Q: What surface does this minibinder cover on its target, a BrnT family toxin from Acetobacteraceae?

Target: MEFEWDEAKRLANIDKHGLDFLDVLFVFEEAHLIAPARPTGEEQRWLLTGRLDGRYVSIVFTRRGNAIRVISMRRARNEERKRYQAIFG

Starting binder: QSLFELFLSNFGRDPAELKAQLKAVVKSRLNELRAQGYSPESDEASRELLRQYAALLDIMDEMKEAKERQ

Here is the predicted structure of the unmutated complex.
């Protein structure tokens, strides 16, 4: 599984949310939920909710060929965390 | 020491403990790379490290599946 992103967006995400796209593999390797997100233009986006370092995080991504393109990474919203907990405890 | 060498040196240990050790090493090395600053060189090194880790996770999953078939 390959990840890609815009480096400027990675740095902006660290500044805004304190979360680094480099850590997304650690979220994908643990239990997580994926649901469709609202598309931007014609590209289908997905919302992943999972855990990172004892926190709940949500990742917006899309698929580009054989890669996952990371668009944003933030703390999970309450409803997203509750959905995760309902399935995984 | 490469992640592959670390994996081989600890082959035969409890798989969950080995995975936790590999993850801790990868996180520590990523933090060292991030401390060098954000550059094309450090980003490429970080991505290569993560590729190695992902490959080892796949190997460990394949070995677990093979053992369960025995």

A: Its second and third helices lie across the target's Leu22, Leu25 and Phe26, a hydrophobic patch bordered by acidic Asp20, Asp23, Glu29 and Glu30. Every structure and outcome here is computed, with no experimental check.

Q: If K23R/R34H/D43R were made in the binder, would binding suffer?

A: Yes, predicted binding suffers badly, with no reliable placement on the target. The binder's Arg34 formed salt bridges with target Asp20 and Asp23, which a shorter, mostly neutral histidine probably cannot replace. Position 43 also goes from attracting target Arg10 to sharing its charge.

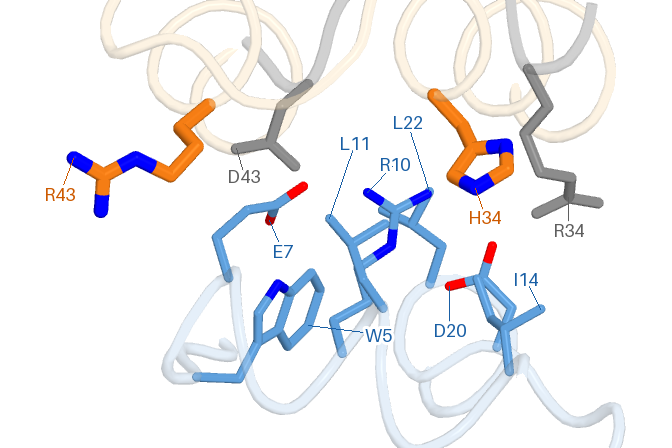
R34H and D43R near target Glu7, Arg10, Asp20 and Leu22, with old side chains gray, new ones orange and target residues blue. These views use one predicted model apiece and draw its polar contacts as dashes; the text goes by what most predictions agree on, which may be fewer bonds.

Q: With K19R/K23R/Y38H, is the complex more or less stable?

A: More stable, in the prediction. The binder's Arg19 forms a salt bridge with target Glu29, which lysine only grazed. Arg23 trades its Glu29 bridge for a hydrogen bond to the target's Phe26 backbone, keeping Glu30. In the binder's loop, His38 retains only target Leu11. Arginine's reach may help, though no substitution is isolated. This becomes the parent sequence.

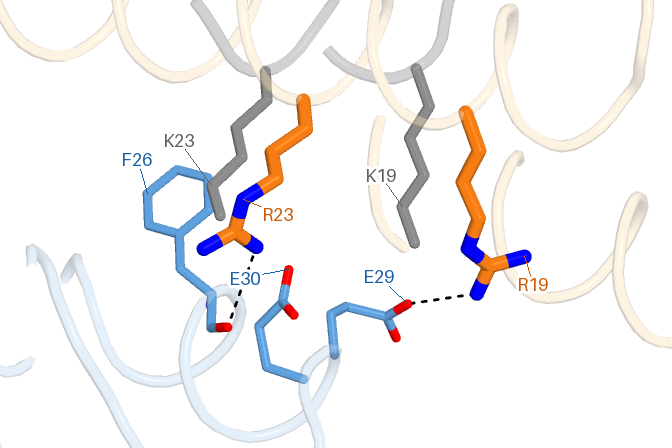
K19R and K23R beside target Phe26, Glu29 and Glu30.

Q: Compared with the parent sequence, does R34K/Y53F bind better?

A: No, predicted binding declines. The binder's Lys34 still pairs with target Asp20 and Asp23, and Phe53, on the third helix, still meets target Leu25 and Phe26. Such similar contacts leave the decline largely unexplained.

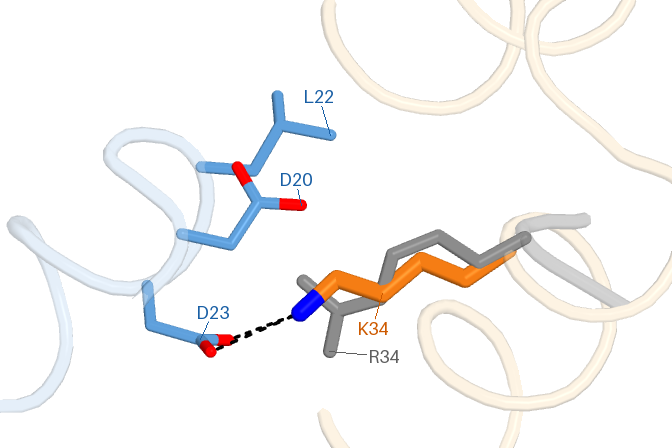
R34K beside target Asp20, Leu22 and Asp23.

Q: Would you expect L30I/A54Q to loosen the hold?

A: Yes, the modelled hold loosens. The binder's Leu30, on the second helix, rested against target Leu22 and Phe26, whereas isoleucine makes no lasting contact, perhaps because it branches closer to the backbone. Gln54, like alanine, only skims the target.

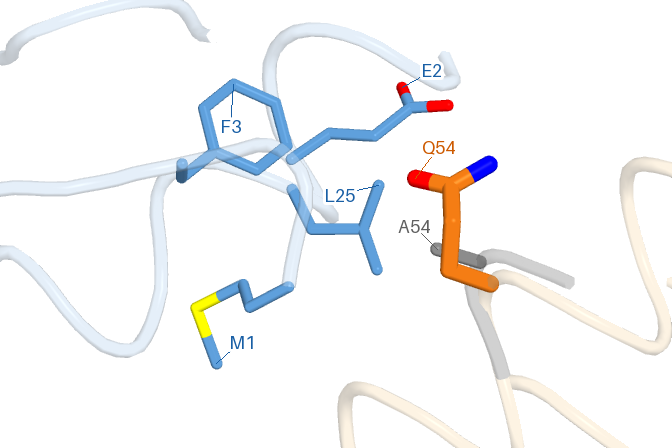
A54Q near target Met1, Phe3 and Leu25.

Q: Would V26F/R47G/D58W hurt binding?

A: Yes, severely in the prediction, which finds no dependable binding arrangement. The binder's Val26 touched target Phe26, where a ring may not fit. Gly47 gives up a salt bridge to target Glu7 and may weaken its helix, while Trp58 replaces a hydrogen bond to the target's Met1 backbone with bulk.

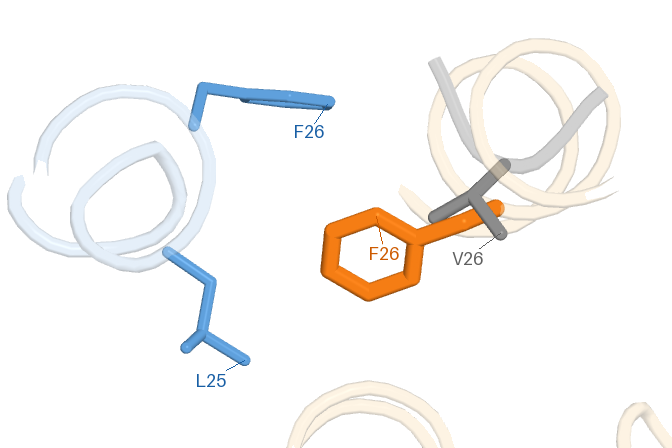
V26F beside target Leu25 and Phe26.

Q: What does R19K/R34V do to the stability of the complex?

A: Computed stability falls sharply, and the binder's position becomes uncertain. Its Arg19 paired with target Glu29, and Arg34 with Asp20 and Asp23. The starting design docks with Lys19, so the short, uncharged Val34 is the likelier culprit.

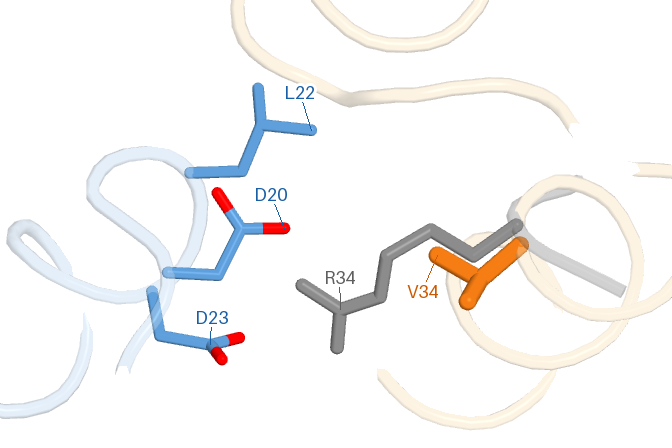
R34V laid onto the parent's pose, near target Asp20, Leu22 and Asp23.

Q: Does L30Q/L57I improve on the parent sequence?

A: No, predicted binding is far weaker, without a trustworthy docked structure. The binder's Leu30 covered target Leu22 and Phe26, and Leu57 met Leu25 and Glu29. A polar amide may suit the hydrophobic patch poorly, though the reshaping at 57 could contribute.

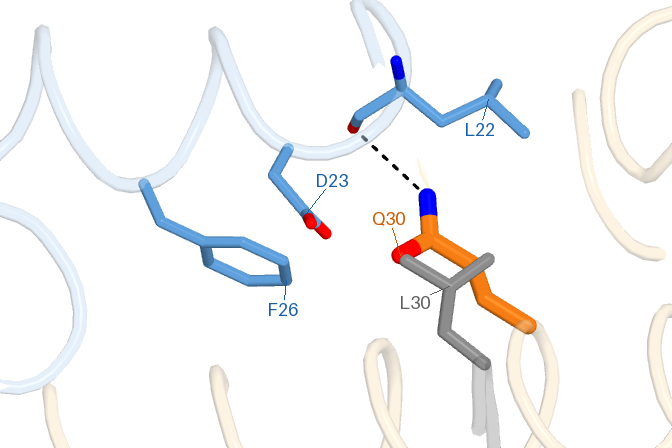
L30Q near target Leu22, Asp23 and Phe26.

Q: Should R19N/L30T loosen the binder's grip?

A: Yes, it is predicted to loosen greatly. The binder's Asn19 loses the bridge to target Glu29, while Thr30 leaves target Leu22 and only brushes Phe26. Both replacements are probably too short, and contacts from binder His38, Ser46 and Asp58 disappear too.

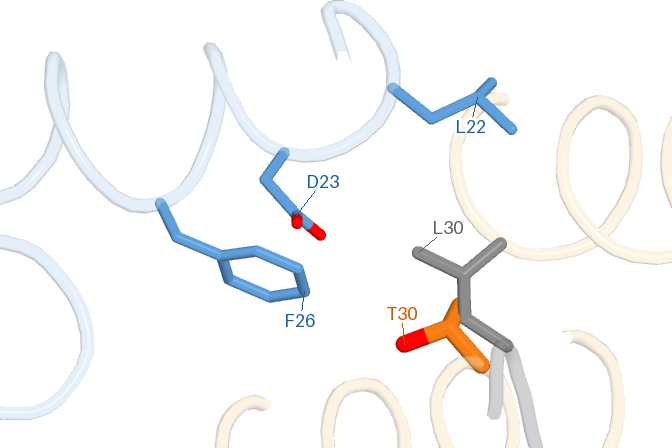
L30T near target Leu22, Asp23 and Phe26.

Q: If A54V/L57K were made, would binding suffer?

A: Yes, predicted binding weakens. The binder's Lys57 gains a salt bridge with target Glu29 but loses leucine's contact with Leu25, and Val54 adds little. Binder Asp58 also loses the target's Met1 backbone. The new charge pair apparently cannot compensate.

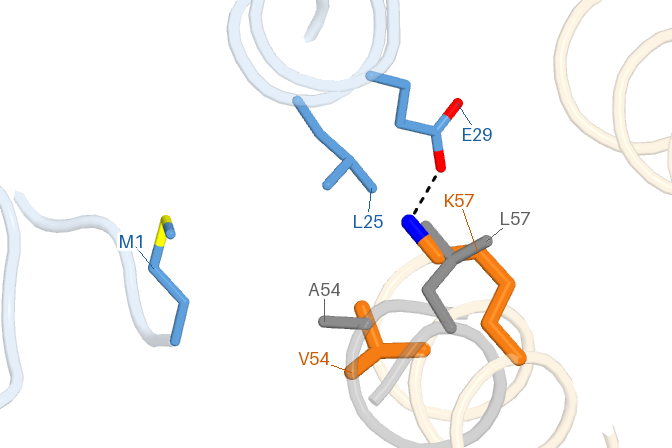
A54V and L57K near target Met1, Leu25 and Glu29.

Q: With V26A/E32A, is the complex more or less stable?

A: More stable, as modelled. The binder's Ala26 still touches target Phe26, and position 32 has no lasting contact either way. Binder Lys27 gains target Asp23 and Leu50 gains Phe26, while Leu30, His38 and Ser46 lose contacts. A smaller residue 26 may let the helices settle differently, or removing Glu32 may ease repulsion from this acidic surface. This is the new parent sequence.

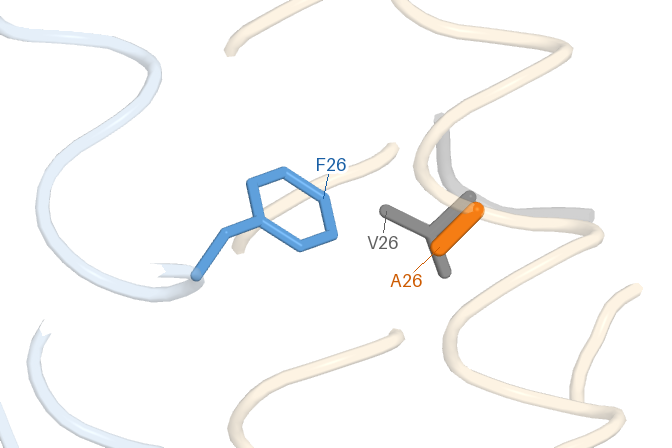
V26A beside target Phe26.

Q: Does L30R/Y53W bind better than that parent?

A: No, predicted binding is on a par, so the parent stays. The binder's Arg30 lies along target Leu22 and Phe26, which leucine was only brushing, and bridges Asp20 and Asp23. Trp53 adds a hydrogen bond to target Glu29. However, binder Lys27 loses Asp23 and Arg34 loses Asp20, suggesting that Arg30 largely takes over its neighbours' partners.

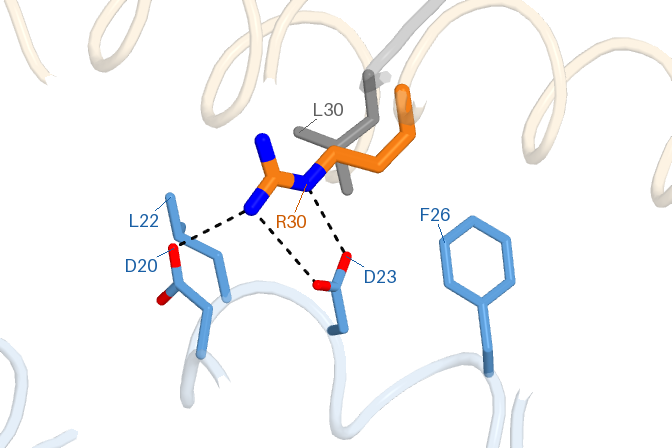
L30R among target Asp20, Leu22, Asp23 and Phe26.

Q: Would you expect D43V/D58E to loosen the hold?

A: No, the predicted hold tightens. The binder's Asp43 sat near the like charge of target Glu7, and neutral valine plausibly relieves that repulsion while hardly touching the target. Glu58 keeps the hydrogen bond to the target's Met1 backbone. Binder Leu30 regains target Phe26, although Arg47 loses Glu7. Both substitutions enter the parent sequence.

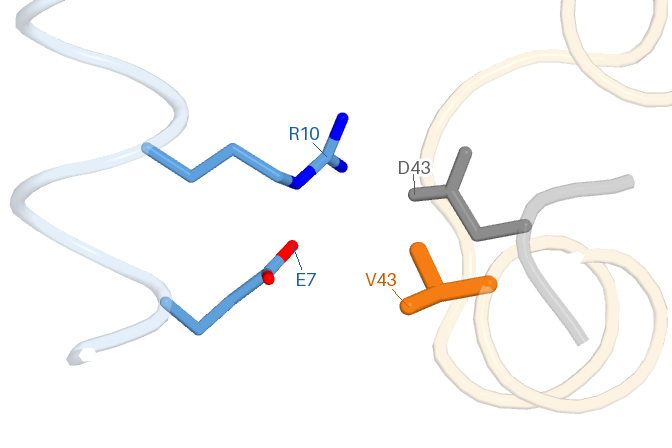
D43V near target Glu7 and Arg10.

Q: Would R23L/A54I harm binding?

A: Yes, computed binding drops. The binder's Leu23 keeps contact with target Phe26 but cannot make arginine's backbone hydrogen bond or its bridges to Glu29 and Glu30. Ile54 now nestles against target Phe3 and Leu25, apparently too little in return.

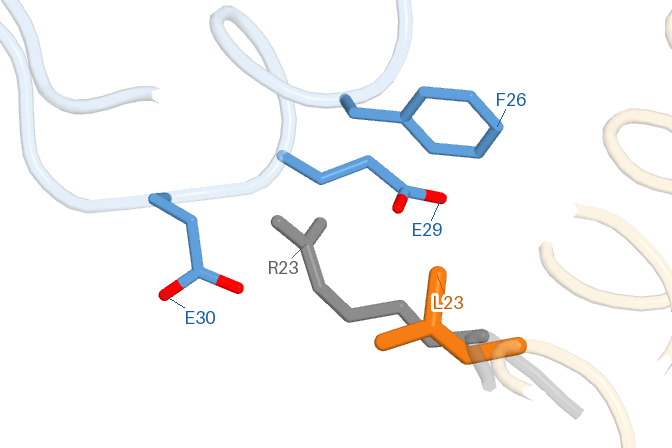
R23L beside target Phe26, Glu29 and Glu30.

Q: Does R34P/Y53F make the complex more or less stable?

A: Much less stable, by prediction. The binder's Pro34 loses target Asp20, Asp23 and Leu22, and may distort the second helix. Phe53 keeps its ring against target Leu25 and Phe26 but lacks the hydroxyl that bonded to Glu29.

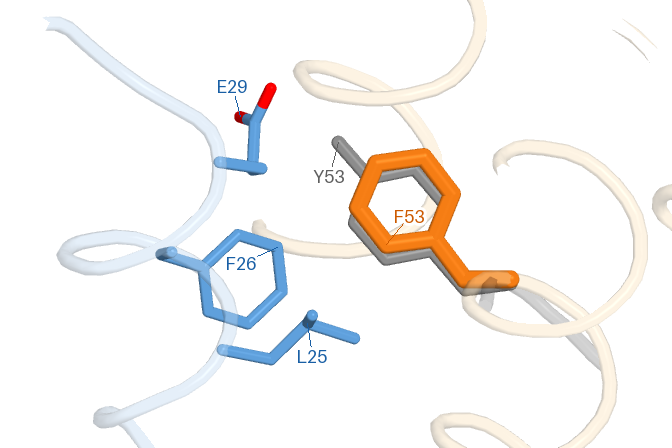
Y53F beside target Leu25, Phe26 and Glu29.

Q: Is binding improved with L30F/H38Y/R47I?

A: No, predicted binding declines steeply. The binder's Phe30 still meets target Leu22 and Phe26, but Tyr38 exchanges histidine's contacts with target Arg10 and Leu11 for Ile14. Ile47 loses arginine's hydrogen bond to the target's Phe3 backbone and its contact with Trp5. The lost hydrogen bonds may matter, as may the bulk at 30.

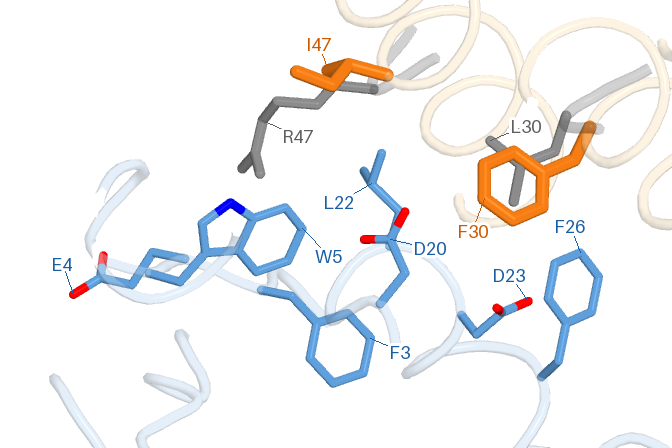
L30F and R47I near target Phe3, Trp5, Leu22, Asp23 and Phe26.

Q: Would A26V/R34M loosen the hold?

A: Yes, the modelled hold loosens greatly, leaving no well-defined complex. The binder's Met34 is long but has no charge for target Asp20 and Asp23. Earlier designs dock with valine against target Phe26, so losing Arg34 probably matters more.

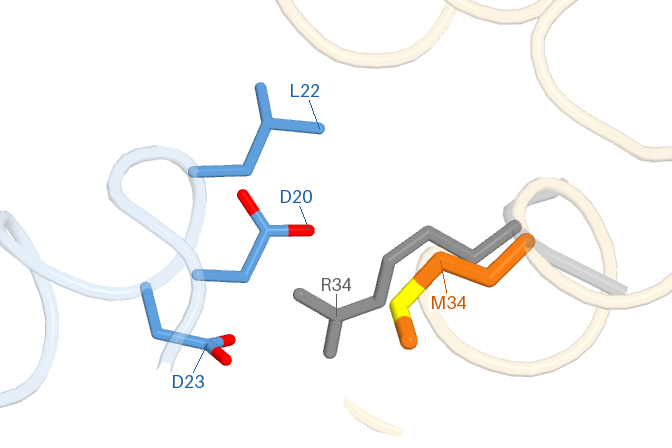
R34M laid onto the parent's pose, near target Asp20, Leu22 and Asp23.

Q: Which design is best overall?

A: The one carrying K19R/K23R/V26A/E32A/Y38H/D43V/D58E, predicted to bind far better than the start, with a confidently modelled interface.

Its sequence: QSLFELFLSNFGRDPAELRAQLRAVAKSRLNALRAQGHSPESVEASRELLRQYAALLEIMDEMKEAKERQ

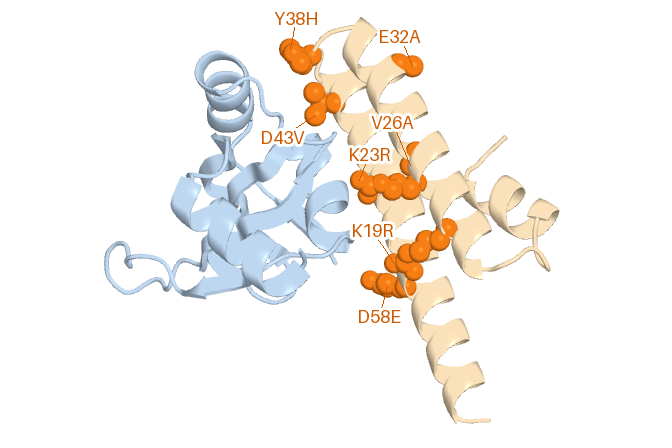
The final complex, with the target pale blue, the binder pale orange and side chains that differ from the start as orange spheres.

Q: What does this target want from a binder?

A: The predictions favor a hydrophobic centre ringed by long, positive side chains, though substitutions came in groups, so individual preferences are inferred. Binder Ala26, Leu30, Leu50 and Tyr53 cover the target's Leu22, Leu25 and Phe26. Around them, binder Arg19 and Arg23 engage target Glu29 and Glu30, Lys27 reaches Asp23 and Asp53, and Arg34 holds Asp20 and Asp23. Toward the target's N-terminus, binder His38, Arg47 and Glu58 supply hydrogen bonds, Arg51 pairs with target Glu2, and a neutral residue suits binder position 43.

On the binder, the predictions argue most against replacing Arg34, since every design doing so fares worse, even with lysine. They also disfavor bulk at 26 or 54, short or beta-branched residues at 30, losing the charge at 23 or 47, and a ring at 53 that cannot hydrogen-bond to target Glu29.